Scientist: The target is the C-deglycosylation enzyme beta subunit from Alphaproteobacteria.

Target sequence: MLGKQFIELDRDRDGVTDHVAIPVFNQFLHPNHPLGWIRKLDVAIDGKSVPPERMAFVVRDQWIAFEHLASITDIWWYMHEEARIVIKGPPIPAGEHQVTCTFAVSLHVHTPNIDRDDCWPSLEQTITATLIAGTL

Starting minibinder: GPYPDFKSIEEEYDAKELFHYVIVKGARKGKKIKLDAETGQKILNVVAYYFLKGASADEIYEKAMELAEKLQ

This is the structural model for those sequences.
């Protein structure tokens, strides 16, 4: 469900890494779904939570800040498709890191007015994997 | 837990869509369903089992709801 290596990104093309990405694959109980069905996405690296304001969800070059995920009804994440959790900041120190992701994906189908948080608990999954930084 | 051993991506997709459909149907009918990843996986395994056996959607719904009620 998670990739094996962090991806370093230089978004401003100044030759210095300014983001790192965690590859994530849609292997959830929900097959194809809009991004807005992701009701929770918590990320921790080496037991330290990453603030949501530093993160974006990226699929097929569609860059979505975490704070806007719930509003997305027309960008889909397909079964087994790779996406990236992109984190603003400097490169992660070289070596092995424990990454924990907690997803909660809604069970609703294309009916946004039915998916209410107080009526429909999302399926919560926690995935922990070791990712390698810096050494390829 | 491990998924059922599907023969194709299309089979896995169809089983997951059916699982999603029966859970939503049960909830809309007022069934109490404990929805965590472990419970969801157990119900999907039942849905997939009967789906691969060629059971009707109504039979699959009934089997899924029987398990969901048991796992409360």
């Amino acid at each position: 469900m998670l990739g094996k290596q962090f991806i370093e990104l230089d978004r401003d093309r100044d030759g210095v890494t300014d983001h790192v990405a965690i590859p994530v694959f849609n292997q959830f109980l929900h097959p194809n779904h809009p991004l807005g069905w992701i009701r929770k996405l918590d990320v921790a690296i080496d037991g330290k939570s990453v603030p949501p304001e530093r993160m974006a969800f990226v699929v097929r070059d569609q860059w979505i800040a975490f704070e806007h995920l719930a509003s997305i009804t027309d960008i889909w994440w397909y079964m087994h498709e790779e996406a990236r959790i992109v984190i603003k900041g400097p490169p992660i120190p070289a070596g092995e890191h424990q990454v924990t992701c907690t997803f909660a994906v809604s069970l609703h189908v294309h009916t946004p007015n039915i998916d209410r948080d107080d009526c429909w608990p999302s399926l919560e999954q926690t995935i922990t994997a070791t990712l390698i930084a810096g050494t390829l | 837990g491990p998924y059922p051993d599907f023969k194709s991506i299309e089979e896995e997709y169809d089983a997951k869509e059916l699982f999603h459909y029966v859970i939503v149907k049960g909830a809309r009918k007022g069934k109490k369903i404990k929805l965590d990843a472990e419970t969801g996986q157990k119900i999907l395994n039942v849905v997939a089992y009967y789906f691969l056996k060629g059971a009707s959607a109504d039979e699959i719904y009934e089997k899924a709801m029987e398990l969901a009620e048991k796992l409360q």

Colleague: All structures and binding effects here are predicted by computation, not measured.

Scientist: What is the net effect on binding of the binder swaps E12L/L44M?

Colleague: A predicted net loss, so the starting sequence remains the working design. Binder Glu12 hydrogen-bonds to target His80 and rests against target Met79, while binder Leu44 meets target Leu29. The variant cannot be placed reliably. Leucine's side chain cannot make that hydrogen bond, which may explain the loss.

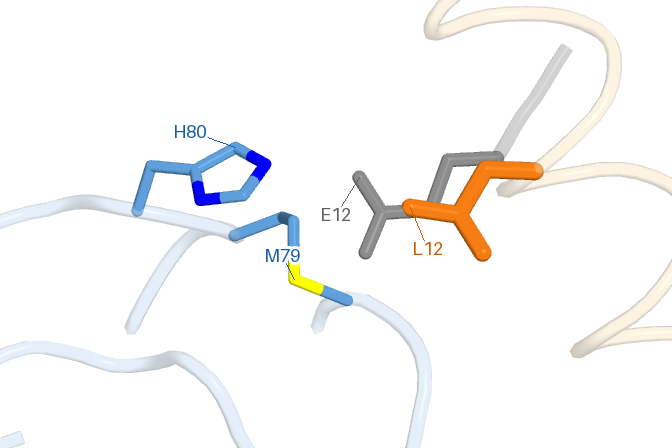
E12L beside target Met79 and His80, with the old side chain gray, the new one orange and target residues blue. The close-ups each come from a single predicted structure, whose polar contacts are dashed; a bond that most other predictions lack is treated as absent in the text.

Scientist: Claim: A27Y/A37V binds better than the working design. Agree or disagree?

Colleague: Agree, it is predicted to bind better, and both swaps carry forward. In the binder's first helix, position 27 trades target Trp120 for Pro121. In its second, position 37 keeps target Gln125 but loses a backbone hydrogen bond to Glu124. Larger hydrophobic side chains may compensate, although binder His20 and Leu44 also lose contacts.

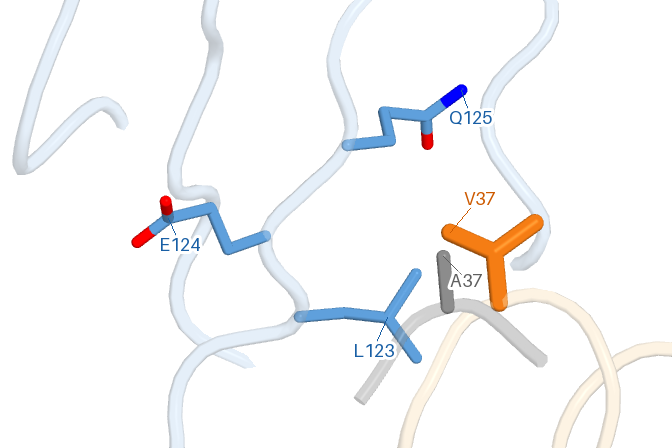
A37V beside target Leu123, Glu124 and Gln125.

Scientist: Does I9F/K16F/Y27D/Q41Y bind less or more avidly than the working design?

Colleague: Far less avidly, by prediction, with no dependable bound arrangement. Binder Ile9 and Gln41 only graze the target, but binder Lys16 hydrogen-bonds to the backbone of target Phe28 and lies against Leu29 and Pro31. Phenylalanine lacks lysine's donor group, and aspartate replaces the ring touching target Pro121 with a charge. Either could be costly.

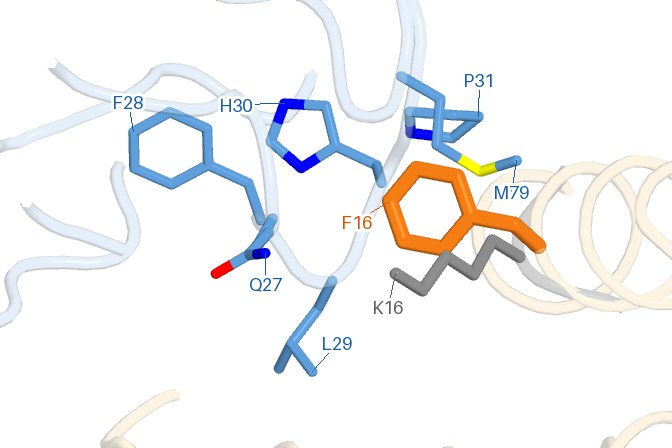
K16F, laid onto the earlier design's pose, near target Phe28, Leu29 and Pro31.

Scientist: Does I9W/H20T hurt binding?

Colleague: No, it is predicted to help, and this becomes the working design. Where isoleucine only brushes target Met79, binder Trp9 lies against it and hydrogen-bonds to its backbone. Binder Thr20 keeps contact with target His30 and Leu107, though without histidine's bond to the Leu107 backbone. Binder Phe19 and Val24 also gain target Leu123 and Leu107, respectively. Tryptophan's broad ring and NH donor plausibly contribute, but neither swap is isolated.

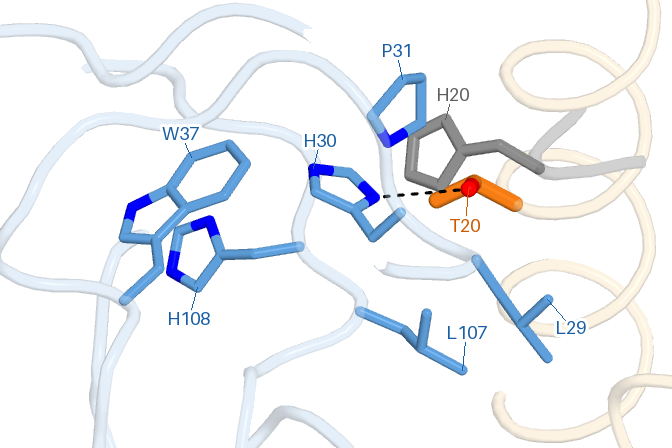
H20T beside target His30 and Leu107.

Scientist: Evaluate R28Y/V37A: better binder, worse binder, or equivalent?

Colleague: Worse, as modelled. Binder Arg28 leans on target Trp120, whereas tyrosine finds no lasting partner. Binder Val37 reaches target Leu29 and Gln125, while alanine only skims the strand bearing Gln125. Binder Phe19 and Leu35 also lose target Leu123, suggesting looser packing along that strand.

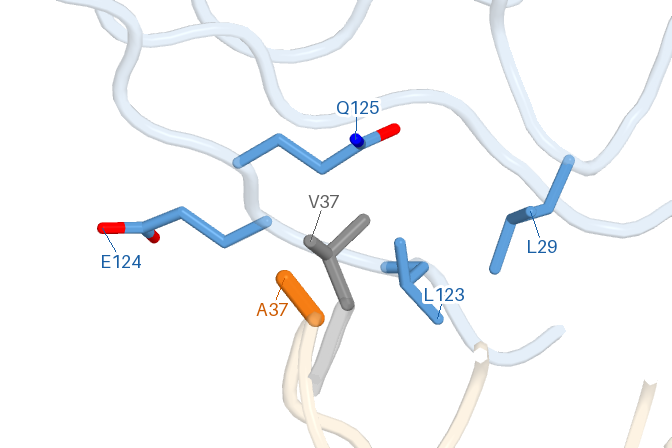
V37A near target Leu29, Leu123, Glu124 and Gln125.

Scientist: Can W9E/T20N/D36N/V37A be regarded as beneficial for engaging the target?

Colleague: No, it is predicted to be detrimental. Binder position 9 gives up target Met79, hydrogen bond included, for contact with His80. Binder Asn20 gains hydrogen bonds to target His30 and the Leu29 backbone but leaves Leu107. Binder position 36 stays marginal, and 37 loosens again. The new polar contacts apparently fail to repay the lost hydrophobic ones.

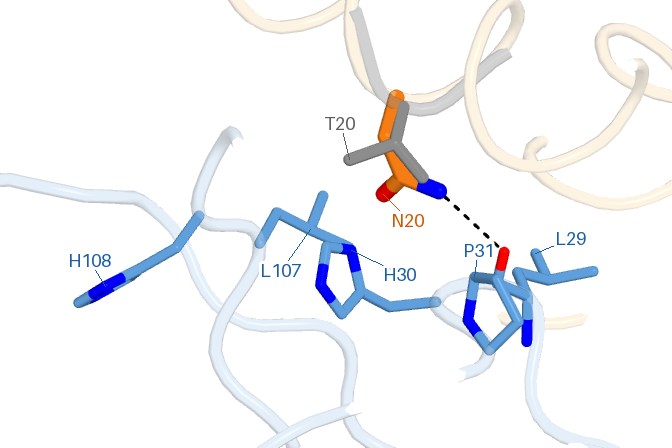
T20N among target Leu29, His30 and Leu107.

Scientist: What is the net effect of E12S/K16F/R28E/V37N?

Colleague: A large predicted loss, with no trustworthy placement. The swaps remove the side chains that hydrogen-bond to target His80 and Phe28, along with those resting on target Trp120 and Gln125. With so much changed, no single swap can be blamed.

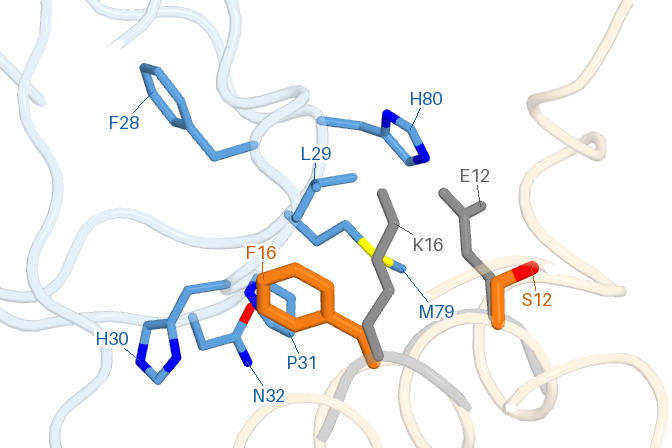
K16F and E12S, laid onto the earlier design's pose, near target Phe28, Pro31, Met79 and His80.

Scientist: Claim: E12T/Y27D improves on the working design. Agree or disagree?

Colleague: Disagree; predicted binding is far worse, and the binder's position is uncertain. Threonine may be too short to reach target His80 as glutamate does, and aspartate offers target Pro121 little of tyrosine's flat surface.

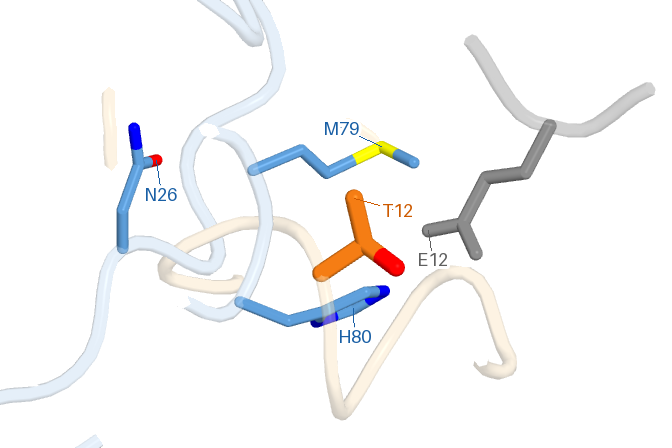
E12T, laid onto the earlier design's pose, near target Asn26, Met79 and His80.

Scientist: Does the W9S/L44W design bind less or more avidly?

Colleague: Far less avidly in the prediction, which settles on no reliable complex. Serine probably cannot cover target Met79 as binder Trp9 does. Binder Leu44 only grazes target Leu29 in the working design, and tryptophan might crowd its surroundings.

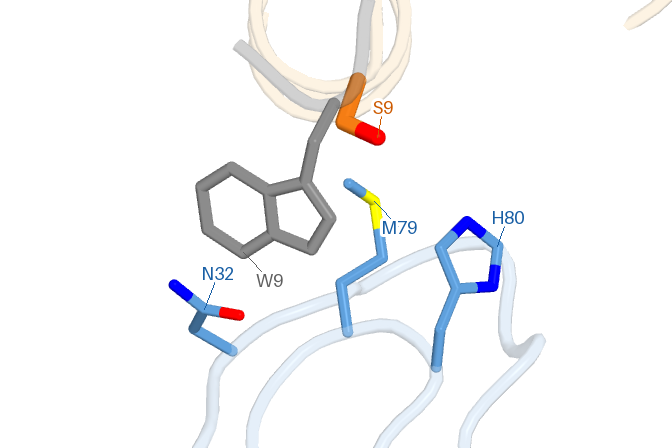
W9S beside target Asn32, Met79 and His80.

Scientist: Does E12T/T20F hurt binding?

Colleague: Yes, it is predicted to hurt greatly, leaving the new contacts unclear. The glutamate that bonds to target His80 is gone again, and phenylalanine may be too bulky where binder Thr20 fits against target His30 and Leu107.

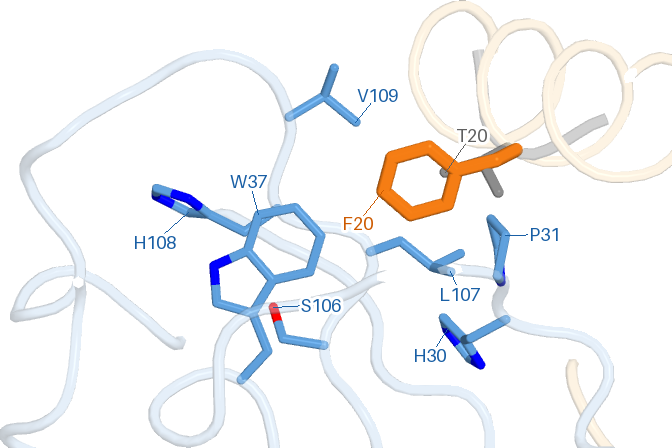
T20F among target His30, Trp37, Leu107 and Val109.

Scientist: Evaluate P4A/K7N/E17M/K70E: better, worse, or equivalent?

Colleague: A better binder by prediction, so all four swaps join the working design. Binder loop positions 4 and 7 and third-helix position 70 have no persistent target contact before or after. Binder Met17 keeps glutamate's contact with target Pro31 and adds His30; an uncharged, flexible chain may suit those rings. However, binder Tyr13, Phe19 and Arg28 lose target Met79, Leu123 and Trp120, respectively, so the contacts do not clearly explain the gain.

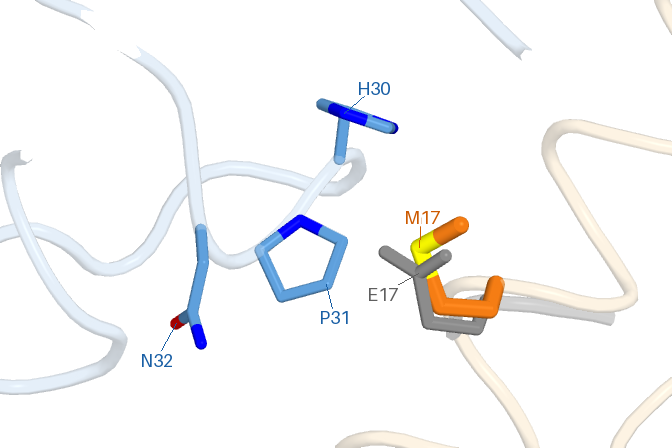
E17M beside target His30, Pro31 and Asn32.

Scientist: Can E12W/I23M be regarded as beneficial?

Colleague: No, it is computed to be strongly detrimental. Binder Met23 touches target Leu107, as isoleucine does. Binder Trp12 keeps target Met79 but loses His80, and binder Trp9 loses its bond to the target Met79 backbone. Gains elsewhere, including a backbone hydrogen bond between binder Leu35 and target Glu124, apparently cannot compensate.

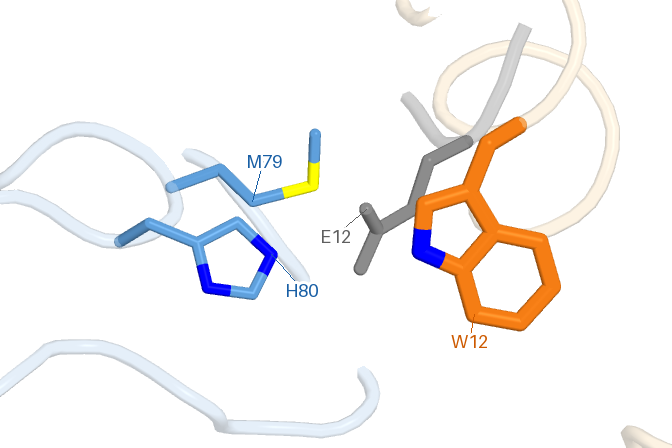
E12W beside target Met79 and His80.

Scientist: What is the net effect of Y21W/L35V?

Colleague: A net loss in predicted binding. Either ring at binder position 21 only brushes target Val109. Binder loop position 35 shifts from target Leu107 to Leu123, and binder Arg28 regains target Trp120. Valine's shorter reach may matter, but these contacts give no clear cause.

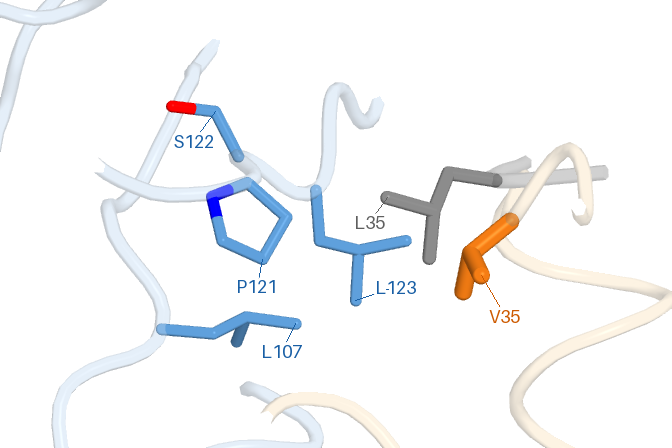
L35V near target Leu107, Pro121 and Leu123.

Scientist: Claim: E12W/T20N/R28L/Q41E is a better binder. Agree or disagree?

Colleague: Disagree; it is expected to bind far worse, and no convincing complex emerges. Binder Arg28 and Gln41 have little target contact to lose. Suspicion therefore falls on replacing binder Glu12 and Thr20, which in the working design hydrogen-bond to target His80 and His30, respectively.

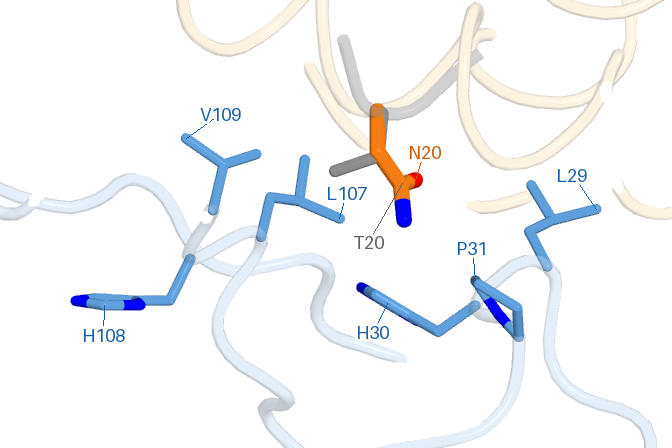
T20N near target His30, Leu107 and His108.

Scientist: Does F19T/D36N bind less or more avidly than the working design?

Colleague: More avidly, as modelled, and both swaps are kept. Binder Thr19 retains phenylalanine's contact with target Leu29, while binder loop position 36 stays peripheral. Binder Tyr13 regains target Met79 and binder Leu44 regains target Leu29, though target His30 loses its contact with binder Met17 and its hydrogen bond with binder Thr20. A smaller side chain may let the helices settle differently, or removing a negative charge near target Glu124 may help.

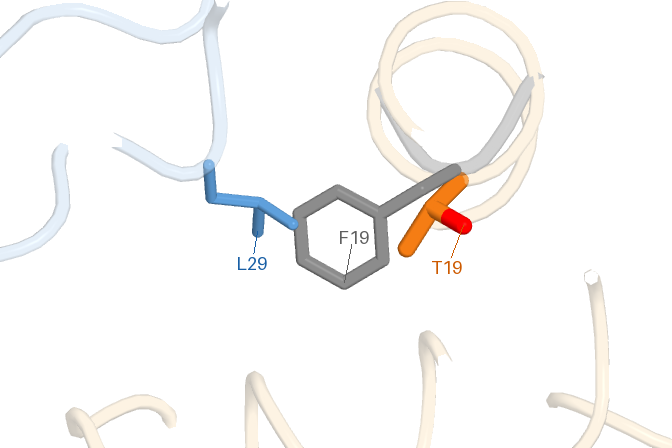
F19T beside target Leu29.

Scientist: Does E12L/Y21W hurt binding?

Colleague: Yes, predicted binding falls sharply. Binder Leu12 still meets target Met79 but loses His80, and binder Trp9 again loses its hydrogen bond to the target backbone. Binder Trp21 only skims target Val109, which tyrosine rests against. Hydrophobic contact alone seems insufficient at binder position 12.

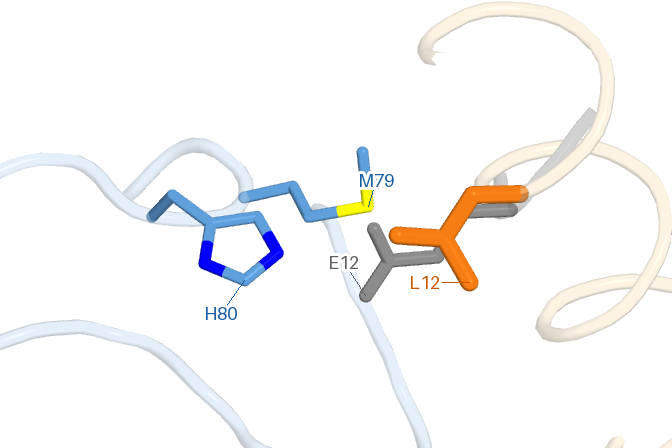
E12L beside target Met79 and His80.

Scientist: Which design is best overall?

Colleague: The one carrying P4A/K7N/I9W/E17M/F19T/H20T/A27Y/D36N/A37V/K70E. It is predicted to bind far better than the start, with a confidently modelled interface.

Final sequence: GPYADFNSWEEEYDAKMLTTYVIVKGYRKGKKIKLNVETGQKILNVVAYYFLKGASADEIYEKAMELAEELQ

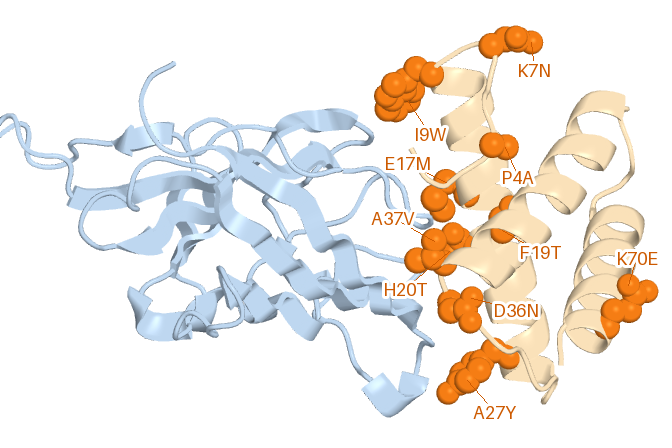
The whole final complex, with the target pale blue, the binder pale orange and side chains that differ from the start as orange spheres.

Scientist: What does this target want from a binder?

Colleague: The predictions favor an interface carried mainly by the binder's first helix, though swaps always come in groups, so individual preferences are inferred. At one end, they favor side chains that both pack and hydrogen-bond: binder Trp9 to the target Met79 backbone, binder Glu12 to target His80, and binder Lys16 to the target Phe28 backbone. Binder Tyr13 and Met17 supply nonpolar surface for target Pro31.

In the middle, compact threonines at binder positions 19 and 20 suit target Leu29, His30 and Leu107. Farther along, hydrophobic and aromatic binder residues Tyr21, Ile23, Val24 and Tyr27 cover target Leu107, Val109, Trp120 and Pro121. Beyond that helix, binder Leu35, Val37 and Leu44 meet target Leu123, Gln125 and Leu29, respectively.

The predictions argue most consistently against replacing binder Glu12, since every design that does so fares worse. They also disfavor designs with serine or glutamate at binder position 9, phenylalanine at 16, asparagine or phenylalanine at 20, tryptophan at 21, aspartate at 27, or a return to alanine at 37.